Reshaping a minibinder against an archaeal DUF7508 domain

The starting design is a 74-residue minibinder that lays its first strand alongside a strand of the target, a DUF7508 domain-containing protein from a Candidatus Bathyarchaeota archaeon. All structures and outcomes here come from computer prediction, with no experimental check.

Target: MVLVIKTLKTYTKEIVGKETNNFGCYELLATTVNVHYIGEGKVRDQLLSHFNGGNAPCPGTKFYRVEYTGSKEKAVQKQNALLKAYEKKYGRLPKYNQKKHA

Starting binder: MSEEELREIEQEMEELLTELADAAMQNGAHIEITLNEEERAVTITITRNNGTTTYRFRYTRRDLRRLRRLIRRL

Here is the predicted structure of the unmutated complex.
């Protein structure tokens, strides 16, 4: 579903720490329009992993958006839908969703 | 308002919202930004020191000036 209304939060450890650790889909953004990562999982754990010093850093993130889904299966479905919509609009995956090349 | 002018205002809004986030991070403020594409409006909720203030902006030059002043106050 394409969102007409988007609510973004400042990407800081303090604010991320207030999220619940339930299943959801999330976006990391460099600006209010530039989504550079789309992920899913237990939301607080996943968001924390993307700070510098985490397991999967995404440098340059300023905002994030979350949709809690109630199950991992729905989180994966939502992630796939968002990735497909992004690729249709921009012709590529978001910056940090791209696979490494040898 | 012309399409070109609206695009310029939209680009400046994006730049200012990013500046606001940077200022908020430096000052320990929490920001939620709600973008409403149908109404062409931005709602910004700023929380600090247990206080919450909500601001509404539309895509006009006047509201860009209002946002710029808000950034300076953080």
């Amino acid at each position: 579903m394409v969102l007409v209304i988007k609510t973004l939060k400042t990407y800081t450890k303090e604010i991320v720490g207030k999220e619940t650790n339930n299943f959801g889909c999330y976006e990391l953004l460099a600006t209010t329009v530039n989504v550079h990562y789309i992920g899913e999982g237990k939301v607080r754990d996943q968001l924390l992993s993307h700070f510098n010093g985490g397991n999967a850093p995404c440098p340059g993130t300023k905002f994030y958006r979350v949709e809690y889904t109630g199950s991992k299966e729905k989180a994966v479905q939502k992630q796939n839908a968002l990735l497909k919509a992004y690729e249709k609009k921009y012709g590529r995956l978001p910056k940090y969703n791209q696979k490494k090349h040898a | 308002m012309s399409e070109e002018e609206l695009r310029e205002i939209e680009q400046e809004m994006e730049e200012l919202l990013t500046e606001l986030a940077d200022a908020a991070m430096q000052n320990g403020a929490h920001i939620e930004i709600t973008l409403n594409e149908e109404e062409r409006a931005v709602t910004i909720t700023i929380t600090r020191n247990n206080g919450t203030t909500t601001y509404r902006f539309r895509y006009t030059r006047r509201d860009l000036r209002r946002l710029r002043r808000l950034i300076r106050r953080l």

Binder residues Ile31, Ile33, Leu35 and Glu37 form backbone hydrogen bonds with the target's Thr10, Leu8, Lys6 and Val4, respectively. The binder's first helix adds a second surface: Glu14 and Leu17 meet the target's Thr31 to Val33, Ala21 rests against its Phe63, and Asp22 forms a salt bridge with its Lys62. Each mutant is compared with the current lead, initially this design.

The first mutant, E38H, is predicted to be tolerated. In the binder loop after the strand, glutamate and histidine alike only graze the target's Val4, so there is little to gain or lose. The starting design stays.

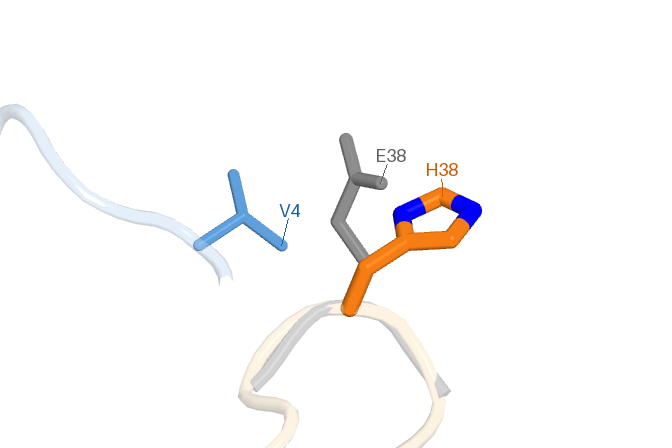
E38H beside the target's Val4, with the old side chain gray, the new one orange and target residues blue. In every panel, a dashed line is a polar contact in that particular model; the discussion ignores those that don't recur across predictions.

N36S is disfavored by the calculation. The binder's Asn36 lies against the target's Ile5, whereas serine just brushes Val4. The shorter side chain probably cannot cover Ile5, and asparagine is kept.

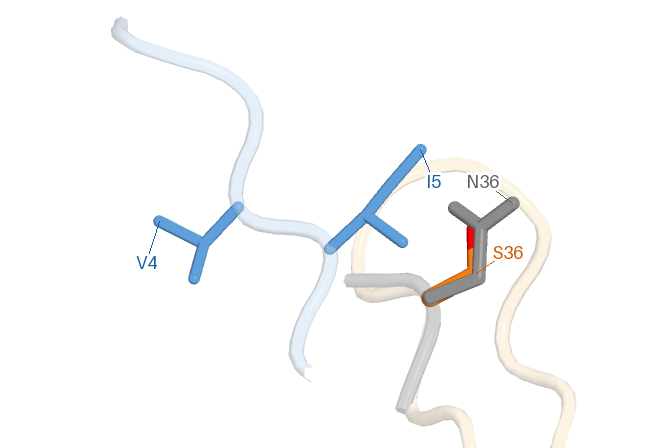
N36S with the target's Val4 and Ile5.

With L35I/N36M/E37W, the modelled interface deteriorates. The backbone bonds to the target's Lys6 and Val4 survive, and Trp37 adds contact with Val4, but Met36 only skims Ile5. Losing asparagine's fit may matter again, though the three mutations cannot be separated.

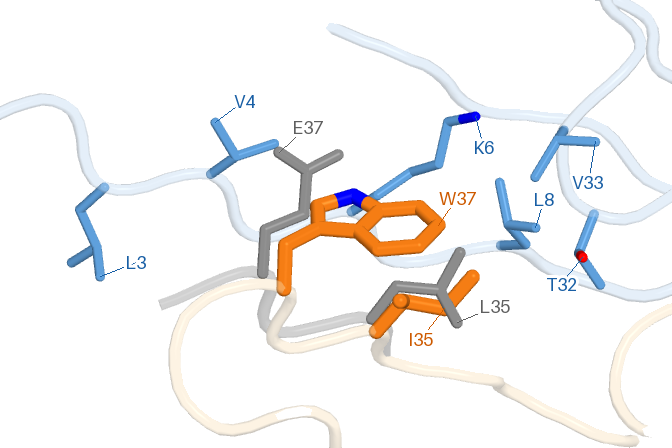
L35I and E37W near the target's Val4, Lys6 and Leu8.

I31V/I33L/L35F is predicted to be advantageous. All three positions keep their backbone bonds, and Leu33 touches the target's Phe63 as isoleucine did. Val31 now nestles against Thr10, while Phe35 reaches Leu8 and Thr32. Fuller nonpolar packing along the paired strands is a plausible reason, and the trio becomes the current lead.

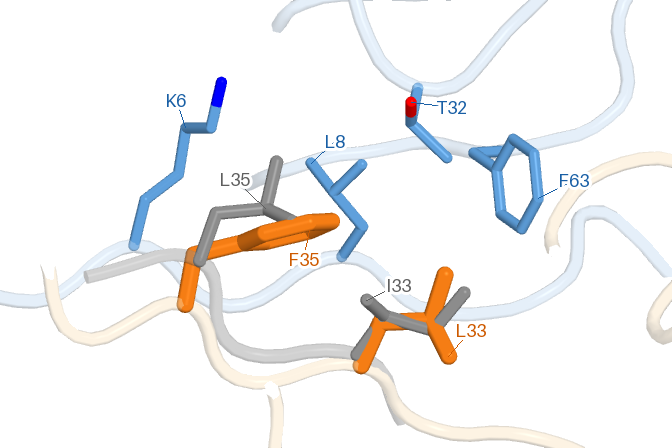
L35F and I33L with the target's Lys6, Leu8, Thr32 and Phe63.

E37L leaves predicted affinity about level. Leucine retains the backbone bond to the target's Val4 and adds side-chain contact there, evidently to little effect. Glu37 stays.

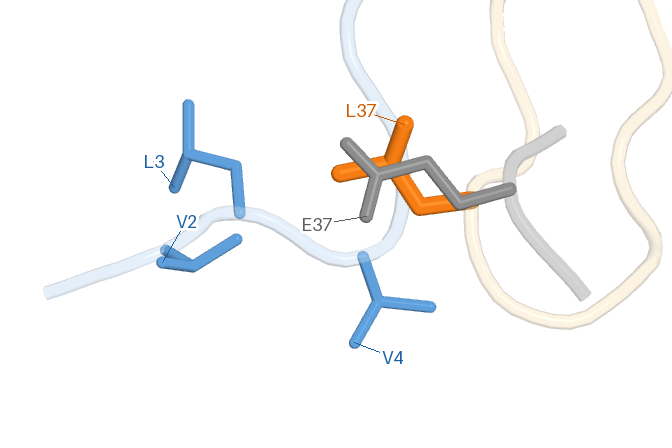
E37L beside the target's Val2, Leu3 and Val4.

L33Q/F35H/N36Q is predicted to be severely damaging. The calculation cannot place the binder reliably, so there are no new contacts to read. Leu33 and Phe35 had covered the target's Phe63 and Leu8, and polar replacements probably suit those greasy side chains poorly.

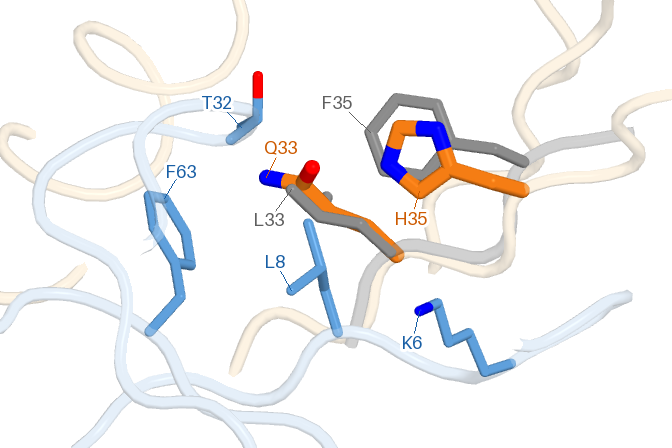
L33Q and F35H with the target's Leu8, Thr32 and Phe63.

Predicted affinity falls steeply with H30Y/L33D, and no dependable arrangement emerges. In the current lead, His30 hydrogen-bonds to the target's own Glu14 and touches its Ile15. Tyrosine could disturb that fit, while aspartate puts a charge where leucine met the target's Phe63. Either could contribute.

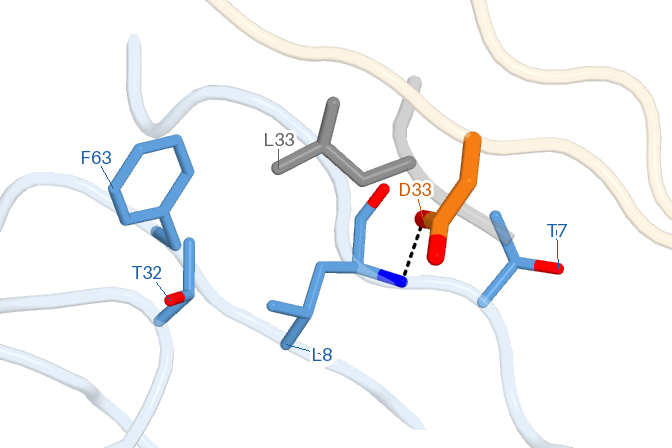
L33D among the target's Thr7, Leu8, Thr32 and Phe63.

The calculation disfavors F35Y/E38F. Tyr35 still meets the target's Leu8 but leaves Thr32, and Phe38 has less contact with Val4 than glutamate has in the current lead. The helix contacts change too: binder Glu14 moves its hydrogen bond from Thr31 to Thr32, and Leu17 loses Thr32. Tyrosine's extra hydroxyl may be unsettling the spot where helix and strand converge.

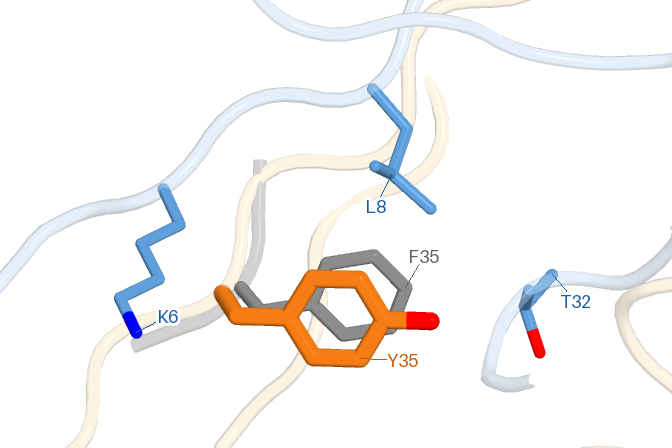
F35Y with the target's Lys6, Leu8 and Thr32.

H30W/T34W is predicted to diminish binding sharply. Trp30 touches the target's Glu14, Ile15 and Lys18 but lacks histidine's hydrogen bond to Glu14. Trp34 likewise leans on the target's Thr7 without threonine's hydrogen bond. Added bulk seems a poor substitute for these polar links.

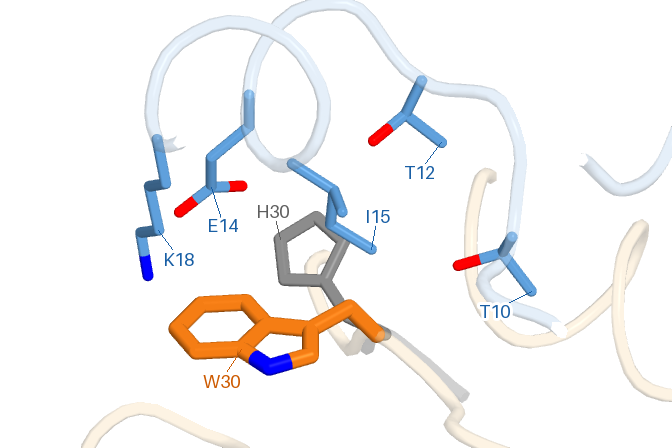
H30W near the target's Glu14, Ile15 and Lys18.

For E14R/L17K, in the binder's helix, the modelled interface deteriorates badly, leaving no trustworthy placement. Glu14 had hydrogen-bonded to the target's Thr31, and Leu17 had rested on Thr32. Two long, positive side chains may fit this uncharged patch poorly, especially on a target already rich in lysine.

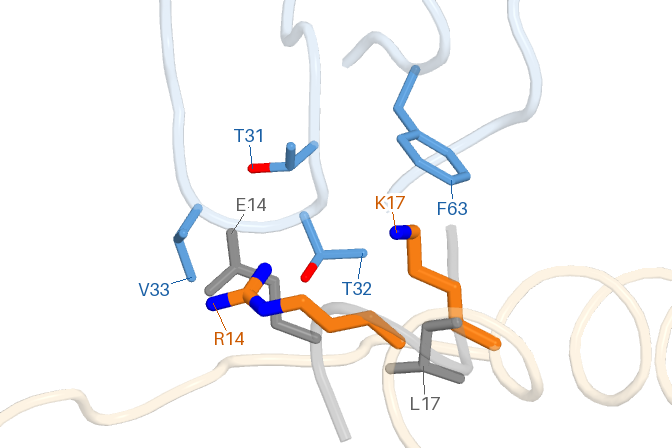
E14R and L17K with the target's Thr31, Thr32, Val33 and Phe63.

Predicted affinity falls with E14K/M25R/E37R. Lys14 keeps contact with the target's Val33 but loses the bond to Thr31. Arg25 gives up methionine's contact with Thr12 and sits near the target's Lys62, where like charges should repel. Arg37 preserves the backbone bond, making the helix mutations the likelier causes.

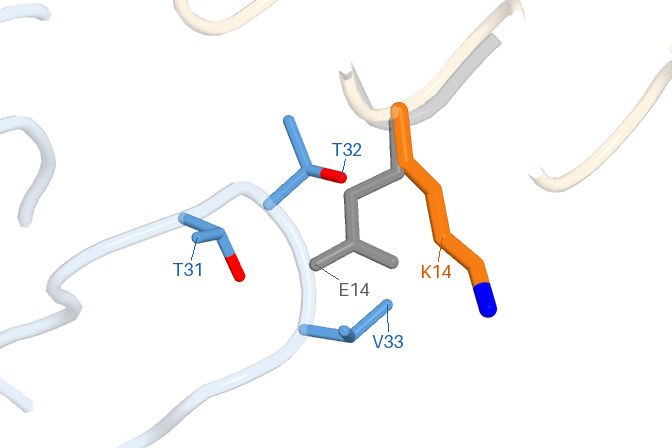
E14K beside the target's Thr31, Thr32 and Val33.

F35M/E37P is predicted to be damaging. Met35 reaches the target's Thr32 but no longer Leu8. Pro37 touches Leu3 and Val4, yet the backbone bond to Val4 is gone, consistent with proline having no amide hydrogen to donate. Both losses plausibly loosen this end of the strand pairing.

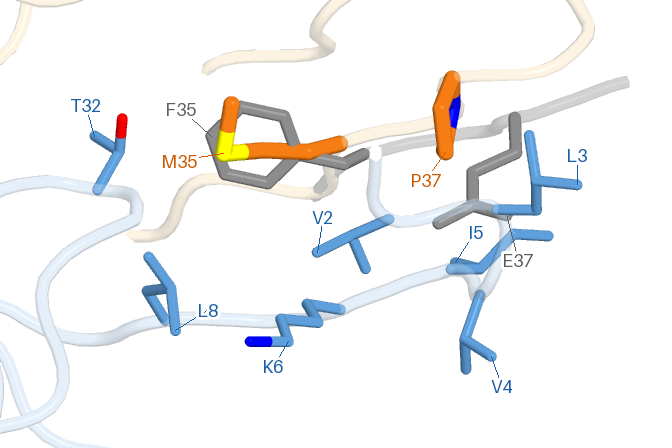
F35M and E37P with the target's Leu3, Val4, Leu8 and Thr32.

L33A/F35W/E37Y is strongly disfavored by the calculation, which finds no convincing position for the binder. Alanine removes most of the side chain that met the target's Phe63, and tryptophan may be too large for Phe35's place by Leu8, but these are guesses. The current lead is still I31V/I33L/L35F.

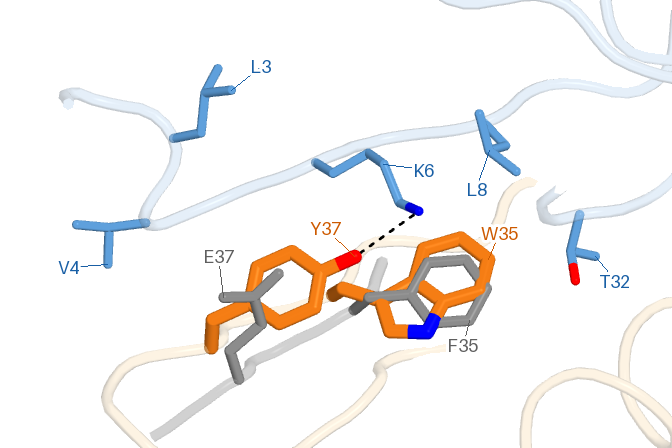
F35W and E37Y near the target's Val4, Lys6, Leu8 and Thr32.

E14H/E38R is predicted to boost binding. Where the binder's Glu14 bonded to the target's Thr31, His14 hydrogen-bonds to Thr32, including through backbone, and stays against Val33. Arg38 trades contact with Val4 for Leu3. The closer engagement of Thr32 is an appealing explanation, although neither mutation is tested alone. Both join the current lead.

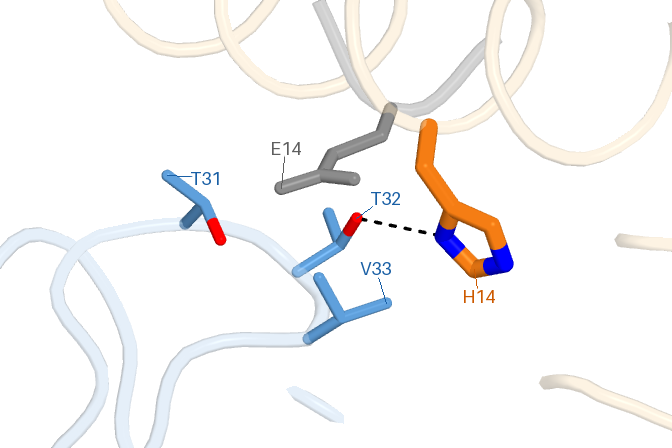
E14H with the target's Thr31, Thr32 and Val33.

T18H/A21W is predicted to be tolerated, without a gain. His18 keeps threonine's hydrogen bond to the backbone of the target's Thr32, and Trp21 bonds to Thr10 while spreading over Lys62 and Phe63. However, His14 loses its backbone bond to Thr32, and Asp22 its salt bridge with Lys62. The changes may cancel, and neither mutation is kept.

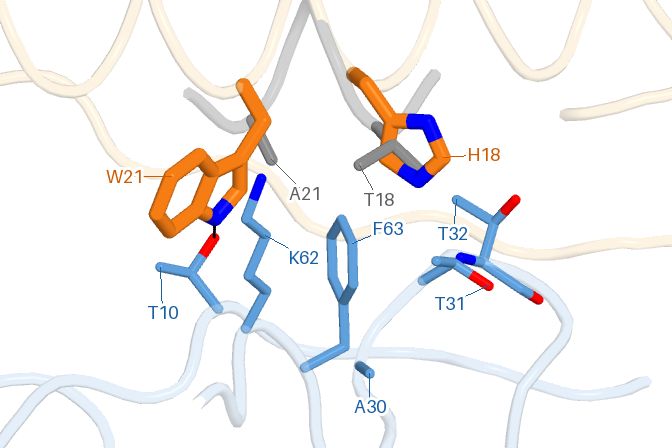
T18H and A21W among the target's Thr10, Thr31, Thr32, Lys62 and Phe63.

V31A makes little difference to the modelled interface. Alanine keeps the backbone bonds to the target's Thr10 but loses valine's side-chain contact, and binder Met25 now touches Thr10 instead. Arg38 also slips off the target's Leu3. Position 31 seems to work mainly through its backbone, and valine remains.

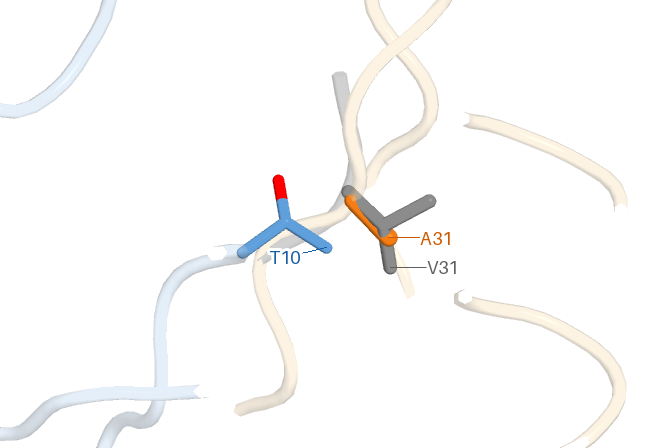
V31A next to the target's Thr10.

The calculation is indifferent to E37I. In the current lead, Glu37 forms a salt bridge with the target's Lys6; isoleucine instead lies against Val4 and bonds to its backbone. Elsewhere, Met25 gains contact with Thr10 and His14 sits less snugly on Thr32. The exchange appears roughly even, so glutamate stays.

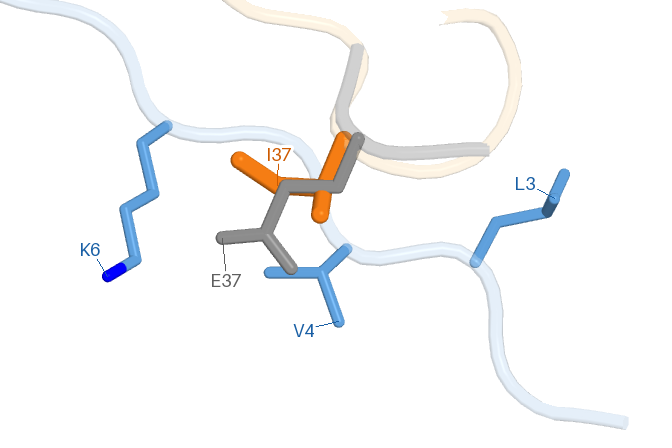
E37I with the target's Leu3, Val4 and Lys6.

With T18D, predicted affinity rises greatly. The binder's Thr18 touched the target's Thr31 and Lys62 and bonded to the backbone of Thr32. Asp18 keeps that bond and the Thr31 contact, leaves Lys62, and settles against Thr32 with a further hydrogen bond. A short carboxylate seems well suited to accepting bonds from both the backbone and the hydroxyl of this loop threonine. Phe35 loses its contact with Thr32, but the mutation is favored regardless and is kept.

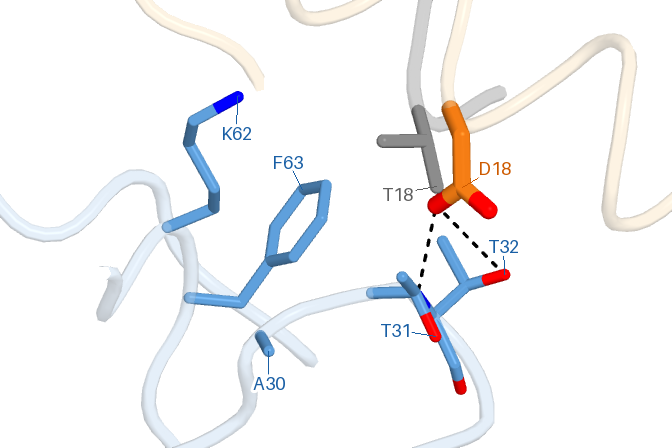
T18D with the target's Thr31, Thr32 and Lys62.

The best design overall is therefore E14H/T18D/I31V/I33L/L35F/E38R. It has a confidently modelled interface and is predicted to bind far better than the starting design.

Final binder: MSEEELREIEQEMHELLDELADAAMQNGAHVELTFNERERAVTITITRNNGTTTYRFRYTRRDLRRLRRLIRRL

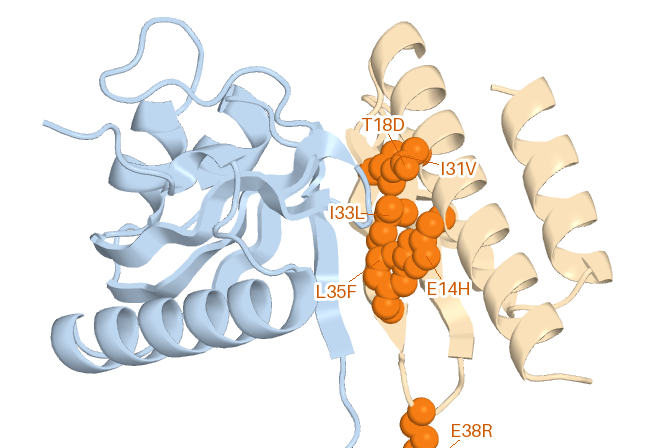
The final complex, with the target pale blue, the binder pale orange and side chains that differ from the start as orange spheres.

For this target, the predictions favor a binder strand whose positions 31, 33, 35 and 37 pair with the backbone from Thr10 to Val4. They favor nonpolar side chains at 33 and 35, with leucine against the target's Phe63 and phenylalanine against its Leu8, and retaining the binder's His30, Thr34 and Asn36. Position 31 can be small, and 37 accepts glutamate, leucine or isoleucine. On the helix, they favor compact hydrogen-bonding groups facing the target's Thr32: aspartate at 18, the clearest single gain, and probably histidine at 14. Binder Asp22 supplies an opposite charge for the target's Lys62.

The calculations argue against serine at 36 and, on the evidence of combined mutants only, against polar or tiny residues at 33, departures from phenylalanine at 35, tryptophan at 30 and 34, proline at 37, and long positive side chains at 14, 17 and 25.